Q: The target is a DUF86 domain-containing protein from Sporomusaceae, with this sequence: MVKRDVLERKLYQIEKSLRKIQVYTSMNYDEFISHPVARDVVEYNLFIIINCMIDIVNHIVADEELGEIDVLSDGFRILSDHGYWTKLQAAIYIKMVAFRNMIAHQYIDVDANVVYMILQEKLKDVETFKQQVIDKI

The starting design is a 63-residue minibinder: QTFDEILEKALESDDDFDKVIEKLLEMIKEVKDNGGDPDEVRRLEAQLNQFLFLNFFSDDEEQ

The predicted pose of the binder on its target:
């Protein structure tokens, strides 16, 4: 049985970080790259969001004994096999993990266009992830 | 096994996308640690960023 309070705390953290970056979604690209803090705030909160997603997935896989995890993204594939989301949606989440890995390597600069594109195009996938987890717990 | 060869193989498969990104990051770190040309490091980083950007959208359009 998955511990509901742990998952709810992680989901709340995702919501909190989403609200922090929501204010930047109205910026066009030129505004975003010229802004003194927007990129750093968005990048940092995306990192928090994706780590929470990984934590949620790993807790579910472990508590439900659904398989072995070697790399951070394995849980997303395992949960797709168990009906949490489609293979297409799992691929989207796995690419978010790869983005998080680039941020974690502090000696690599992530291009502003990648950060901006995720802000504009992928927050809906984070909302979908949250709902899919809520529906299954 | 070269950076370009890893990129070409990764473009052919979605499996283990995050593992490919980690491998390429390690290769860039090795170039930096061995006193690599800063312009070459910047070029490799640009290729990695472009690869990530393109892969966010290419799977959504494939039939």

Where do they meet?

A: The binder's second and third helices lie against a target surface that includes Ala98, Phe99, Met102, Ile108 and Val114, with polar and charged residues around it. Here, residues numbered 70 or above are the target's, and lower numbers are the binder's. All structures and binding effects described are computed predictions, not measurements.

Q: What do F17T and D18E do together in the second helix?

A: Predicted binding is about unchanged. In the starting design, Phe17 rests against the target's Lys95 and Ala98, while Asp18 hydrogen-bonds to Ser73 and forms a salt bridge with Arg77. This candidate cannot be placed reliably, so its new contacts are unknown. The starting design remains the baseline, the best design so far.

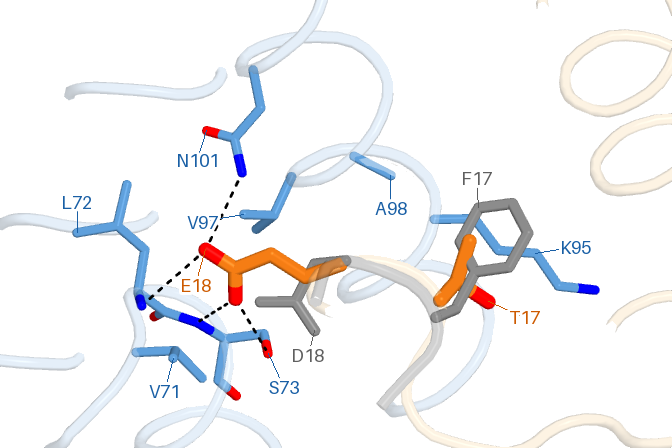
D18E and F17T near the target's Ser73, Lys95 and Ala98, with old side chains gray, new ones orange and target residues blue. Each close-up shows one of several predicted models, with close polar atoms joined by dashes; some don't hold up in repeat predictions, and the text doesn't count them.

Q: What about L52M, in the third helix?

A: It is predicted to strengthen binding and becomes the baseline. Leu52 touches the target's Phe99, Met102 and Val114; Met52 settles against Ala98, Phe99 and Met102. Its flexible, unbranched side chain probably fits this hydrophobic patch better, even though the binder's Glu22 loses its hydrogen bond to Asn101.

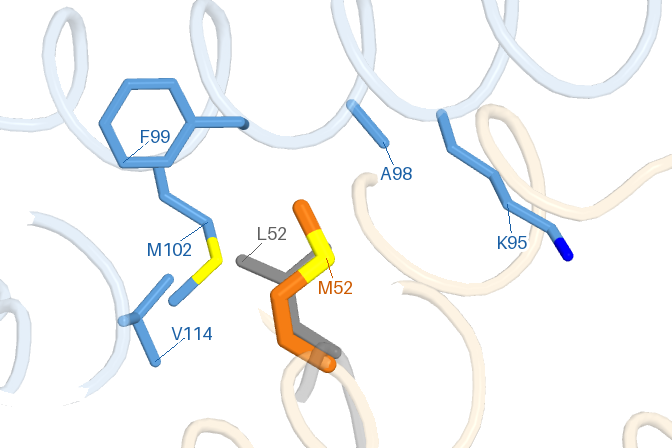
L52M with the target's Ala98, Phe99, Met102 and Val114.

Q: And L25K, in the second helix?

A: Predicted binding is sharply reduced, and the substitution is dropped. Leu25 nestles among the target's Asn101, Met102, His105 and Ile108. No dependable pose emerges with lysine, but burying a charge in this largely nonpolar spot is likely to be costly.

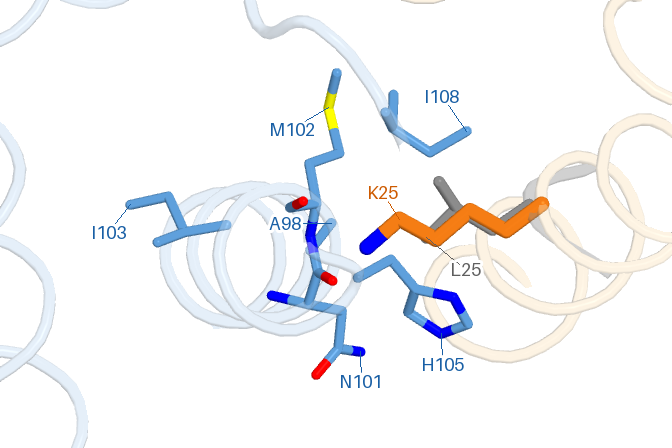
L25K laid onto the baseline's pose, near the target's Met102, His105 and Ile108.

Q: How does L25R fare?

A: It too is predicted to weaken binding greatly and is discarded. The pose is again uncertain. Arginine's charged group needs water or hydrogen-bond partners, which leucine's place beside Met102 and Ile108 presumably cannot supply.

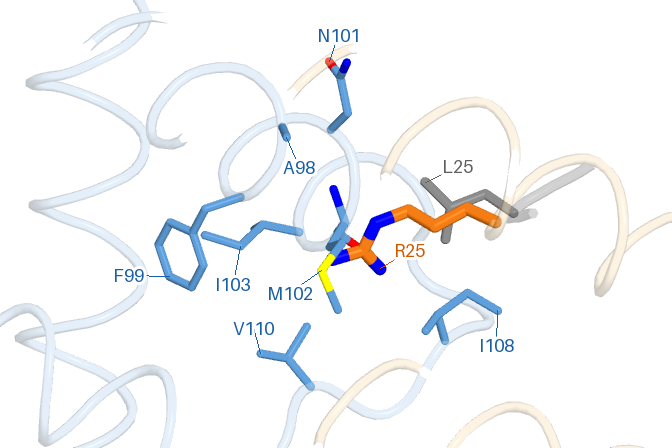
L25R laid onto the baseline's pose, near the target's Asn101, Met102 and Ile108.

Q: What happens with N49Q in the third helix and Q63M at the binder's tail?

A: Predicted binding is reduced, so neither is kept. Asn49 hydrogen-bonds to the target backbone at Asp109 and Asp111, whereas Gln63 only grazes Leu88. A longer amide at position 49 may misalign those bonds, but the pose is unreliable and the two effects cannot be separated.

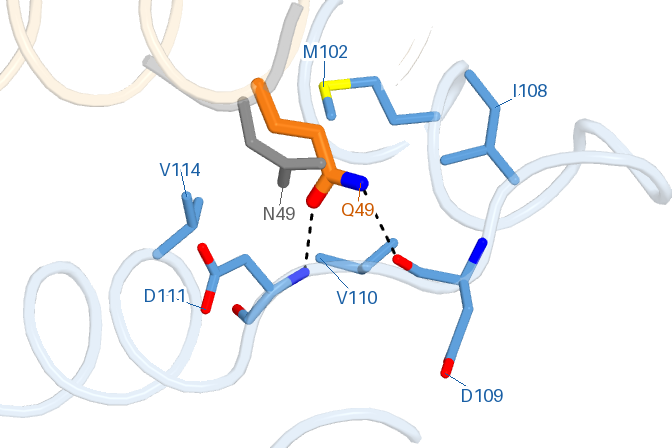
N49Q beside the target's Asp109, Val110 and Asp111.

Q: What about D15Y, in the loop before the second helix?

A: Predicted binding stays about the same, as does the baseline. Tyr15 keeps the backbone hydrogen bond that Asp15 makes to the target's Arg77 and adds packing against Arg77, Lys87, Ala90 and Ile94. Extra contact at this edge evidently need not help.

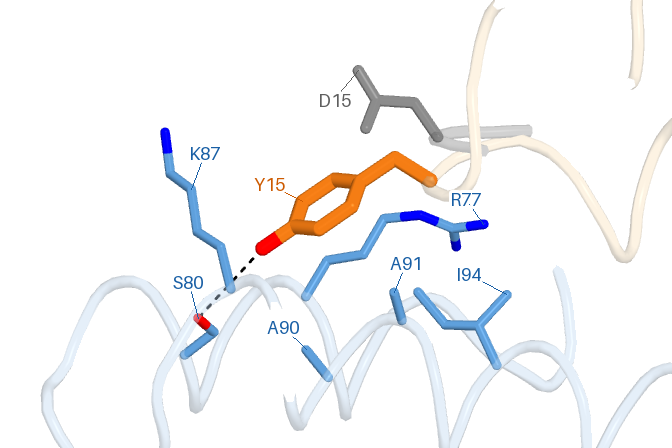
D15Y with the target's Arg77, Lys87, Ala90 and Ile94.

Q: And F17Y with F53H?

A: The pair is predicted to weaken binding and is set aside. Tyr17 touches the target's Lys95 and Ala98 just as phenylalanine does. In the third helix, however, Phe53 lies against Asn113, Val114 and Met117, which the smaller, more polar His53 only brushes. That loss is the likelier cause, though Ile21 also loses contact with Met102.

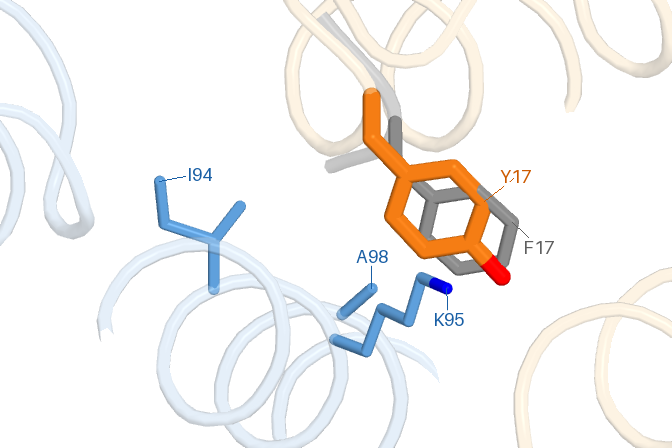
F17Y near the target's Ile94, Lys95 and Ala98.

Q: What do L25Y and F57T do?

A: They reduce predicted binding and are not carried forward. Tyr25 keeps the target's His105 and Ile108 and reaches Tyr107, but gives up Asn101 and Met102. In the third helix, Phe57 covers Val114, Met117, Ile118 and Lys122, while Thr57 scarcely reaches Met117. Either loss of hydrophobic packing could be responsible.

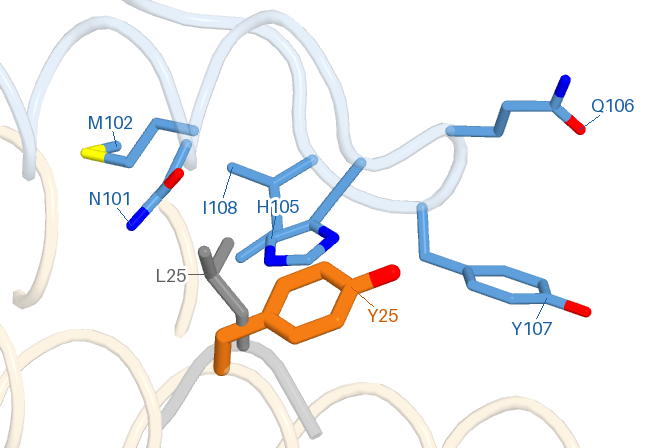
L25Y with the target's Met102, His105, Tyr107 and Ile108.

Q: How about D18L?

A: Predicted binding is essentially unchanged, and the baseline stands. Leucine gives up aspartate's hydrogen bond to the target's Ser73 and its salt bridge with Arg77, and lies against Leu72, Ser73, Val97 and Ala98. Nonpolar packing seems to compensate, suggesting that the salt bridge is dispensable.

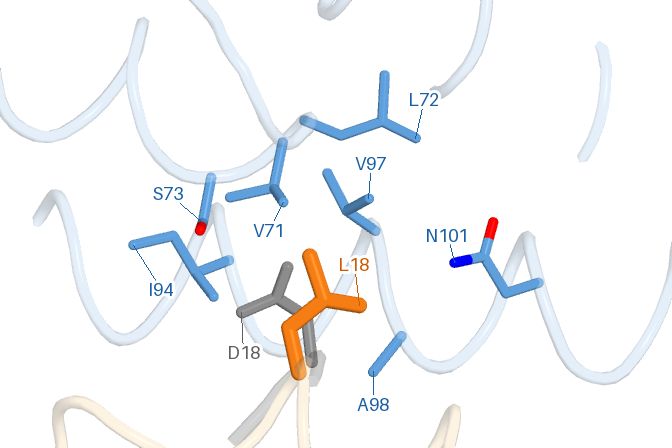
D18L among the target's Leu72, Ser73, Val97 and Ala98.

Q: And K32R in the second helix with D59N in the third?

A: They leave predicted binding about level and are not adopted. Arg32 still touches the target's Tyr107 but lacks lysine's hydrogen bond to its backbone. Asn59 stays against Lys95 without aspartate's salt bridge. These peripheral polar links may contribute little because water competes for them.

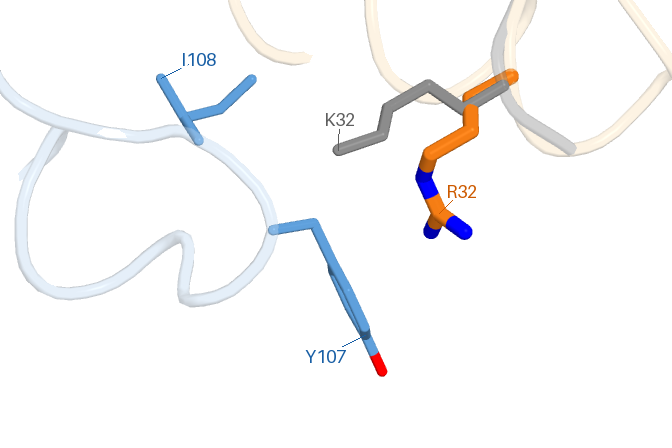
K32R beside the target's Tyr107 and Ile108.

Q: What comes of L25N with N49T?

A: Predicted binding is greatly reduced, and both are dropped. The new contacts cannot be determined with confidence. Asparagine puts a small polar group where Leu25 meets the target's Met102 and Ile108, and threonine lacks the amide with which Asn49 can bond to the Asp109 and Asp111 backbone. Either or both could matter.

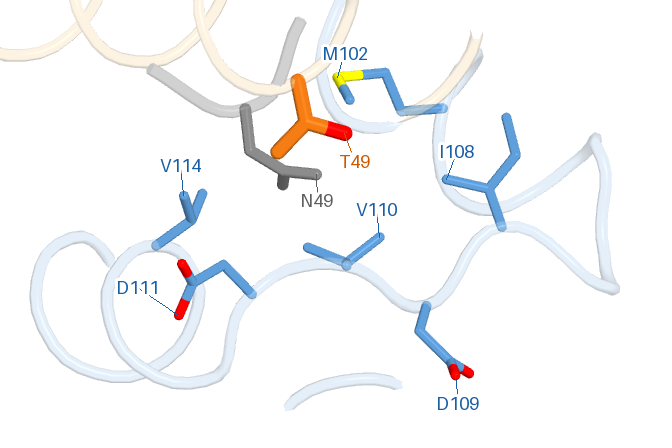
N49T near the target's Asp109, Val110 and Asp111.

Q: What about D18R, E45D and F53L?

A: This candidate is predicted to weaken binding, so the baseline holds. Arg18 touches only the target's Val71, losing aspartate's bonds to Ser73 and Arg77, whose positive charge may repel it. In the third helix, Asp45 touches Ile108 as glutamate does, while Leu53 loses phenylalanine's contact with Met117. Asn49 also loses its bond to Asp109, so no single cause stands out.

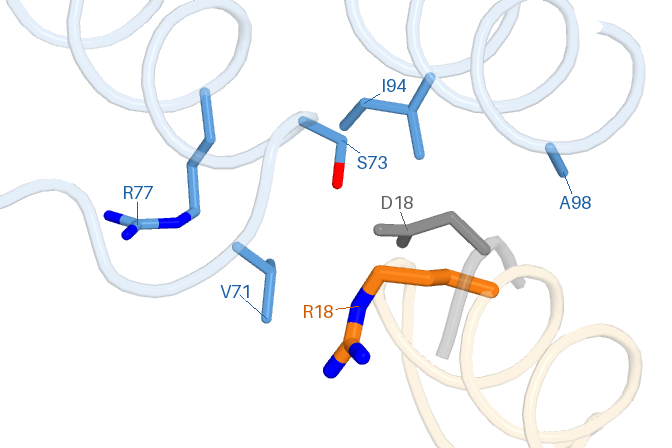
D18R with the target's Val71, Ser73 and Arg77.

Q: And D18E, E22N and L44Q?

A: Predicted binding is improved, and all three enter the baseline. The longer Glu18 leaves the target's Arg77, keeps a hydrogen bond to Ser73, and adds bonds to the Ser73 backbone and Asn101. Asn22 bonds to Asn101, whereas Glu22 bonds to His105. Position 44, in the third helix, has no lasting target contact before or after. The polar network plausibly explains the gain, but no substitution is isolated.

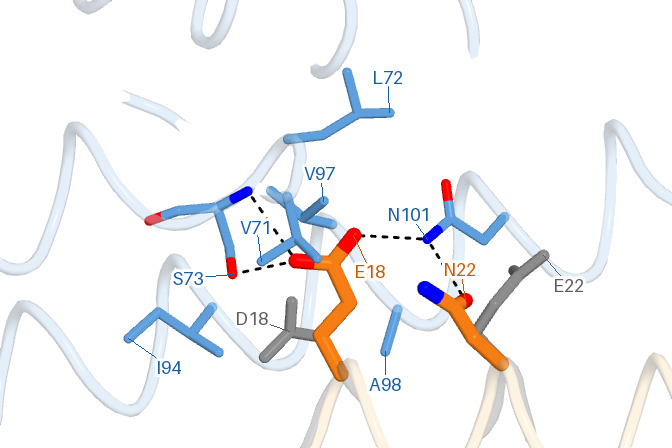
D18E and E22N near the target's Val71, Ser73 and Asn101.

Q: What do N22S, K32L and F57Q do?

A: Together they are predicted to weaken binding, and none is retained. Ser22 preserves the hydrogen bond to the target's Asn101, and Leu32 touches Tyr107 without lysine's backbone bond. Gln57 only skims Met117, abandoning phenylalanine's packing on Val114, Ile118 and Lys122. As with threonine there, losing the ring is a likely cause, though an unproven one.

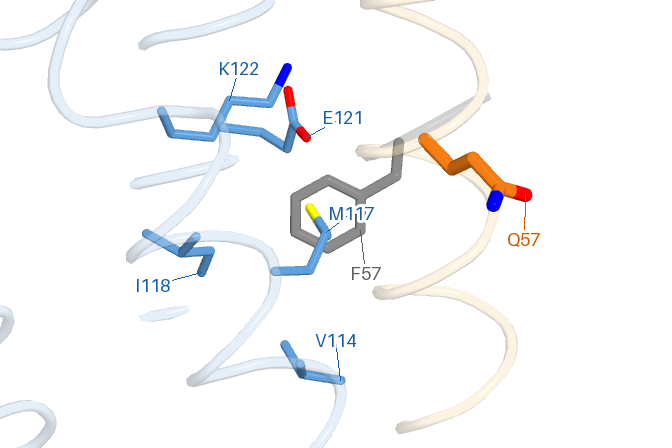
F57Q with the target's Val114, Met117, Ile118 and Lys122.

Q: How do L25M and E45K fare?

A: They improve predicted binding and form the new baseline. Met25 keeps leucine's contacts with the target's Asn101, Met102, His105 and Ile108, while its backbone hydrogen bond moves from His105 to Tyr107. Glu45 simply touches Ile108, but Lys45 forms a salt bridge with Asp109 and bonds to the Tyr107 backbone, which Lys32 releases. Preserved packing and a complementary charge may both contribute.

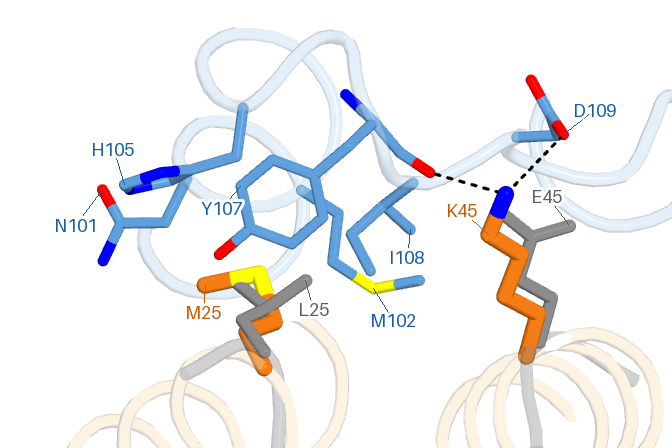
L25M and E45K with the target's Met102, His105, Tyr107, Ile108 and Asp109.

Q: What about K19R in the second helix and N55S in the third?

A: The pair is predicted to strengthen binding and joins the baseline. Lys19 merely touches the target's Val71; Arg19 keeps that contact and forms salt bridges with Asp70 and Asp74, as its broad charged group is well suited to do. Ser55 retains asparagine's backbone hydrogen bond to Lys95 and also packs against it. The salt bridges are a plausible explanation, but serine may share the credit.

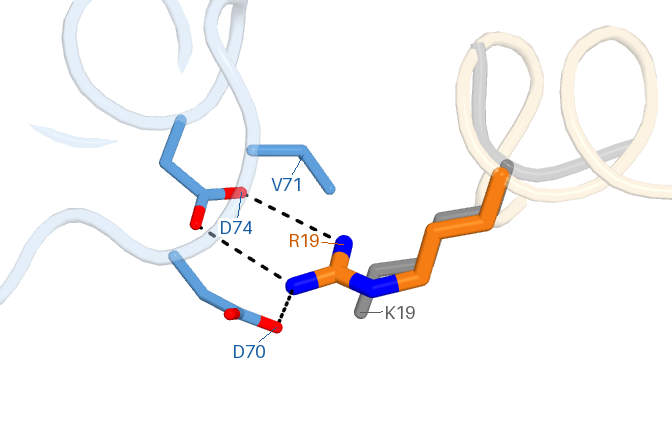
K19R beside the target's Asp70, Val71 and Asp74.

Q: And I21V, V31F and K32M, all in the second helix?

A: Predicted binding hardly moves, so the baseline stays. Val21 retains isoleucine's contacts with the target's Ala98 and Met102, and position 31 has no persistent contact with either side chain. Met32 rests on Tyr107, which Lys32 now only brushes. The main packing survives, which fits the outcome.

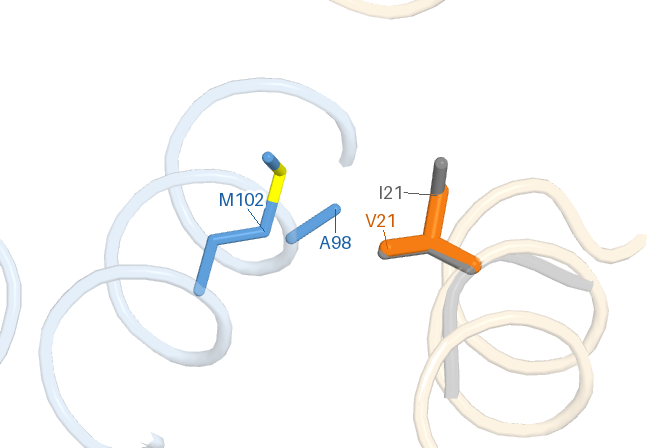
I21V with the target's Ala98 and Met102.

Q: What does F17T do alone?

A: Predicted binding is about unchanged, and it is not kept. Thr17 still touches the target's Lys95 but loses Ala98. Elsewhere, Glu18 and Met52 pick up contacts, while Lys45 loses its salt bridge with Asp109. The ring at position 17 appears dispensable.

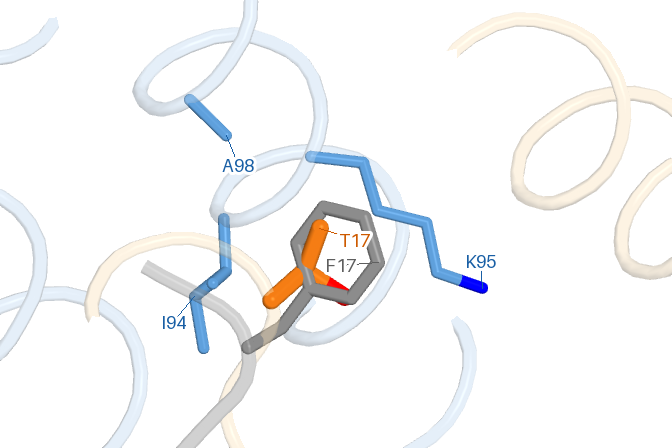
F17T near the target's Ile94, Lys95 and Ala98.

Q: Which design is best overall?

A: The one carrying D18E, K19R, E22N, L25M, L44Q, E45K, L52M and N55S. Its predicted binding is greatly improved over the start, and its interface is modelled with confidence.

Its sequence is: QTFDEILEKALESDDDFERVINKLMEMIKEVKDNGGDPDEVRRQKAQLNQFMFLSFFSDDEEQ

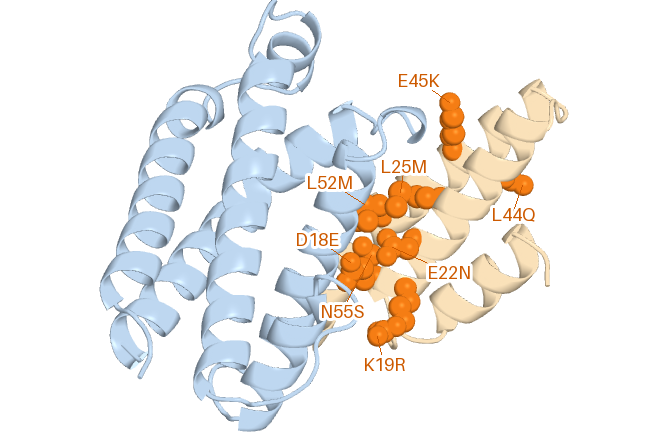
The final complex, with the target pale blue, the binder pale orange and side chains that differ from the start as orange spheres.

Q: What does this target want from a binder?

A: The predictions favor a hydrophobic center around the target's Ala98, Phe99, Met102 and Ile108. That means leucine or methionine at binder position 25 and methionine at 52, supported by aliphatic side chains at 21, 28 and 48. They also favor keeping Phe53 and Phe57, although these are replaced only in combinations and Phe57 has no steady contact in the final model. Neighboring Phe56 packs against the target's Met96, Met117 and Ile118.

Around that center, they favor matched polar groups: Asn49 for the target backbone at Asp109 and Asp111, Glu18 and Asn22 for Ser73 and Asn101, Arg19 for Asp70 and Asp74, and Lys45 near Asp109. The evidence for these comes from grouped substitutions. Positions 15, 17 and 32 look tolerant.

The clearest thing to avoid is a positive charge at position 25. The predictions also count, less directly, against asparagine or tyrosine there, against replacing Asn49, and against smaller or polar side chains at 53 and 57.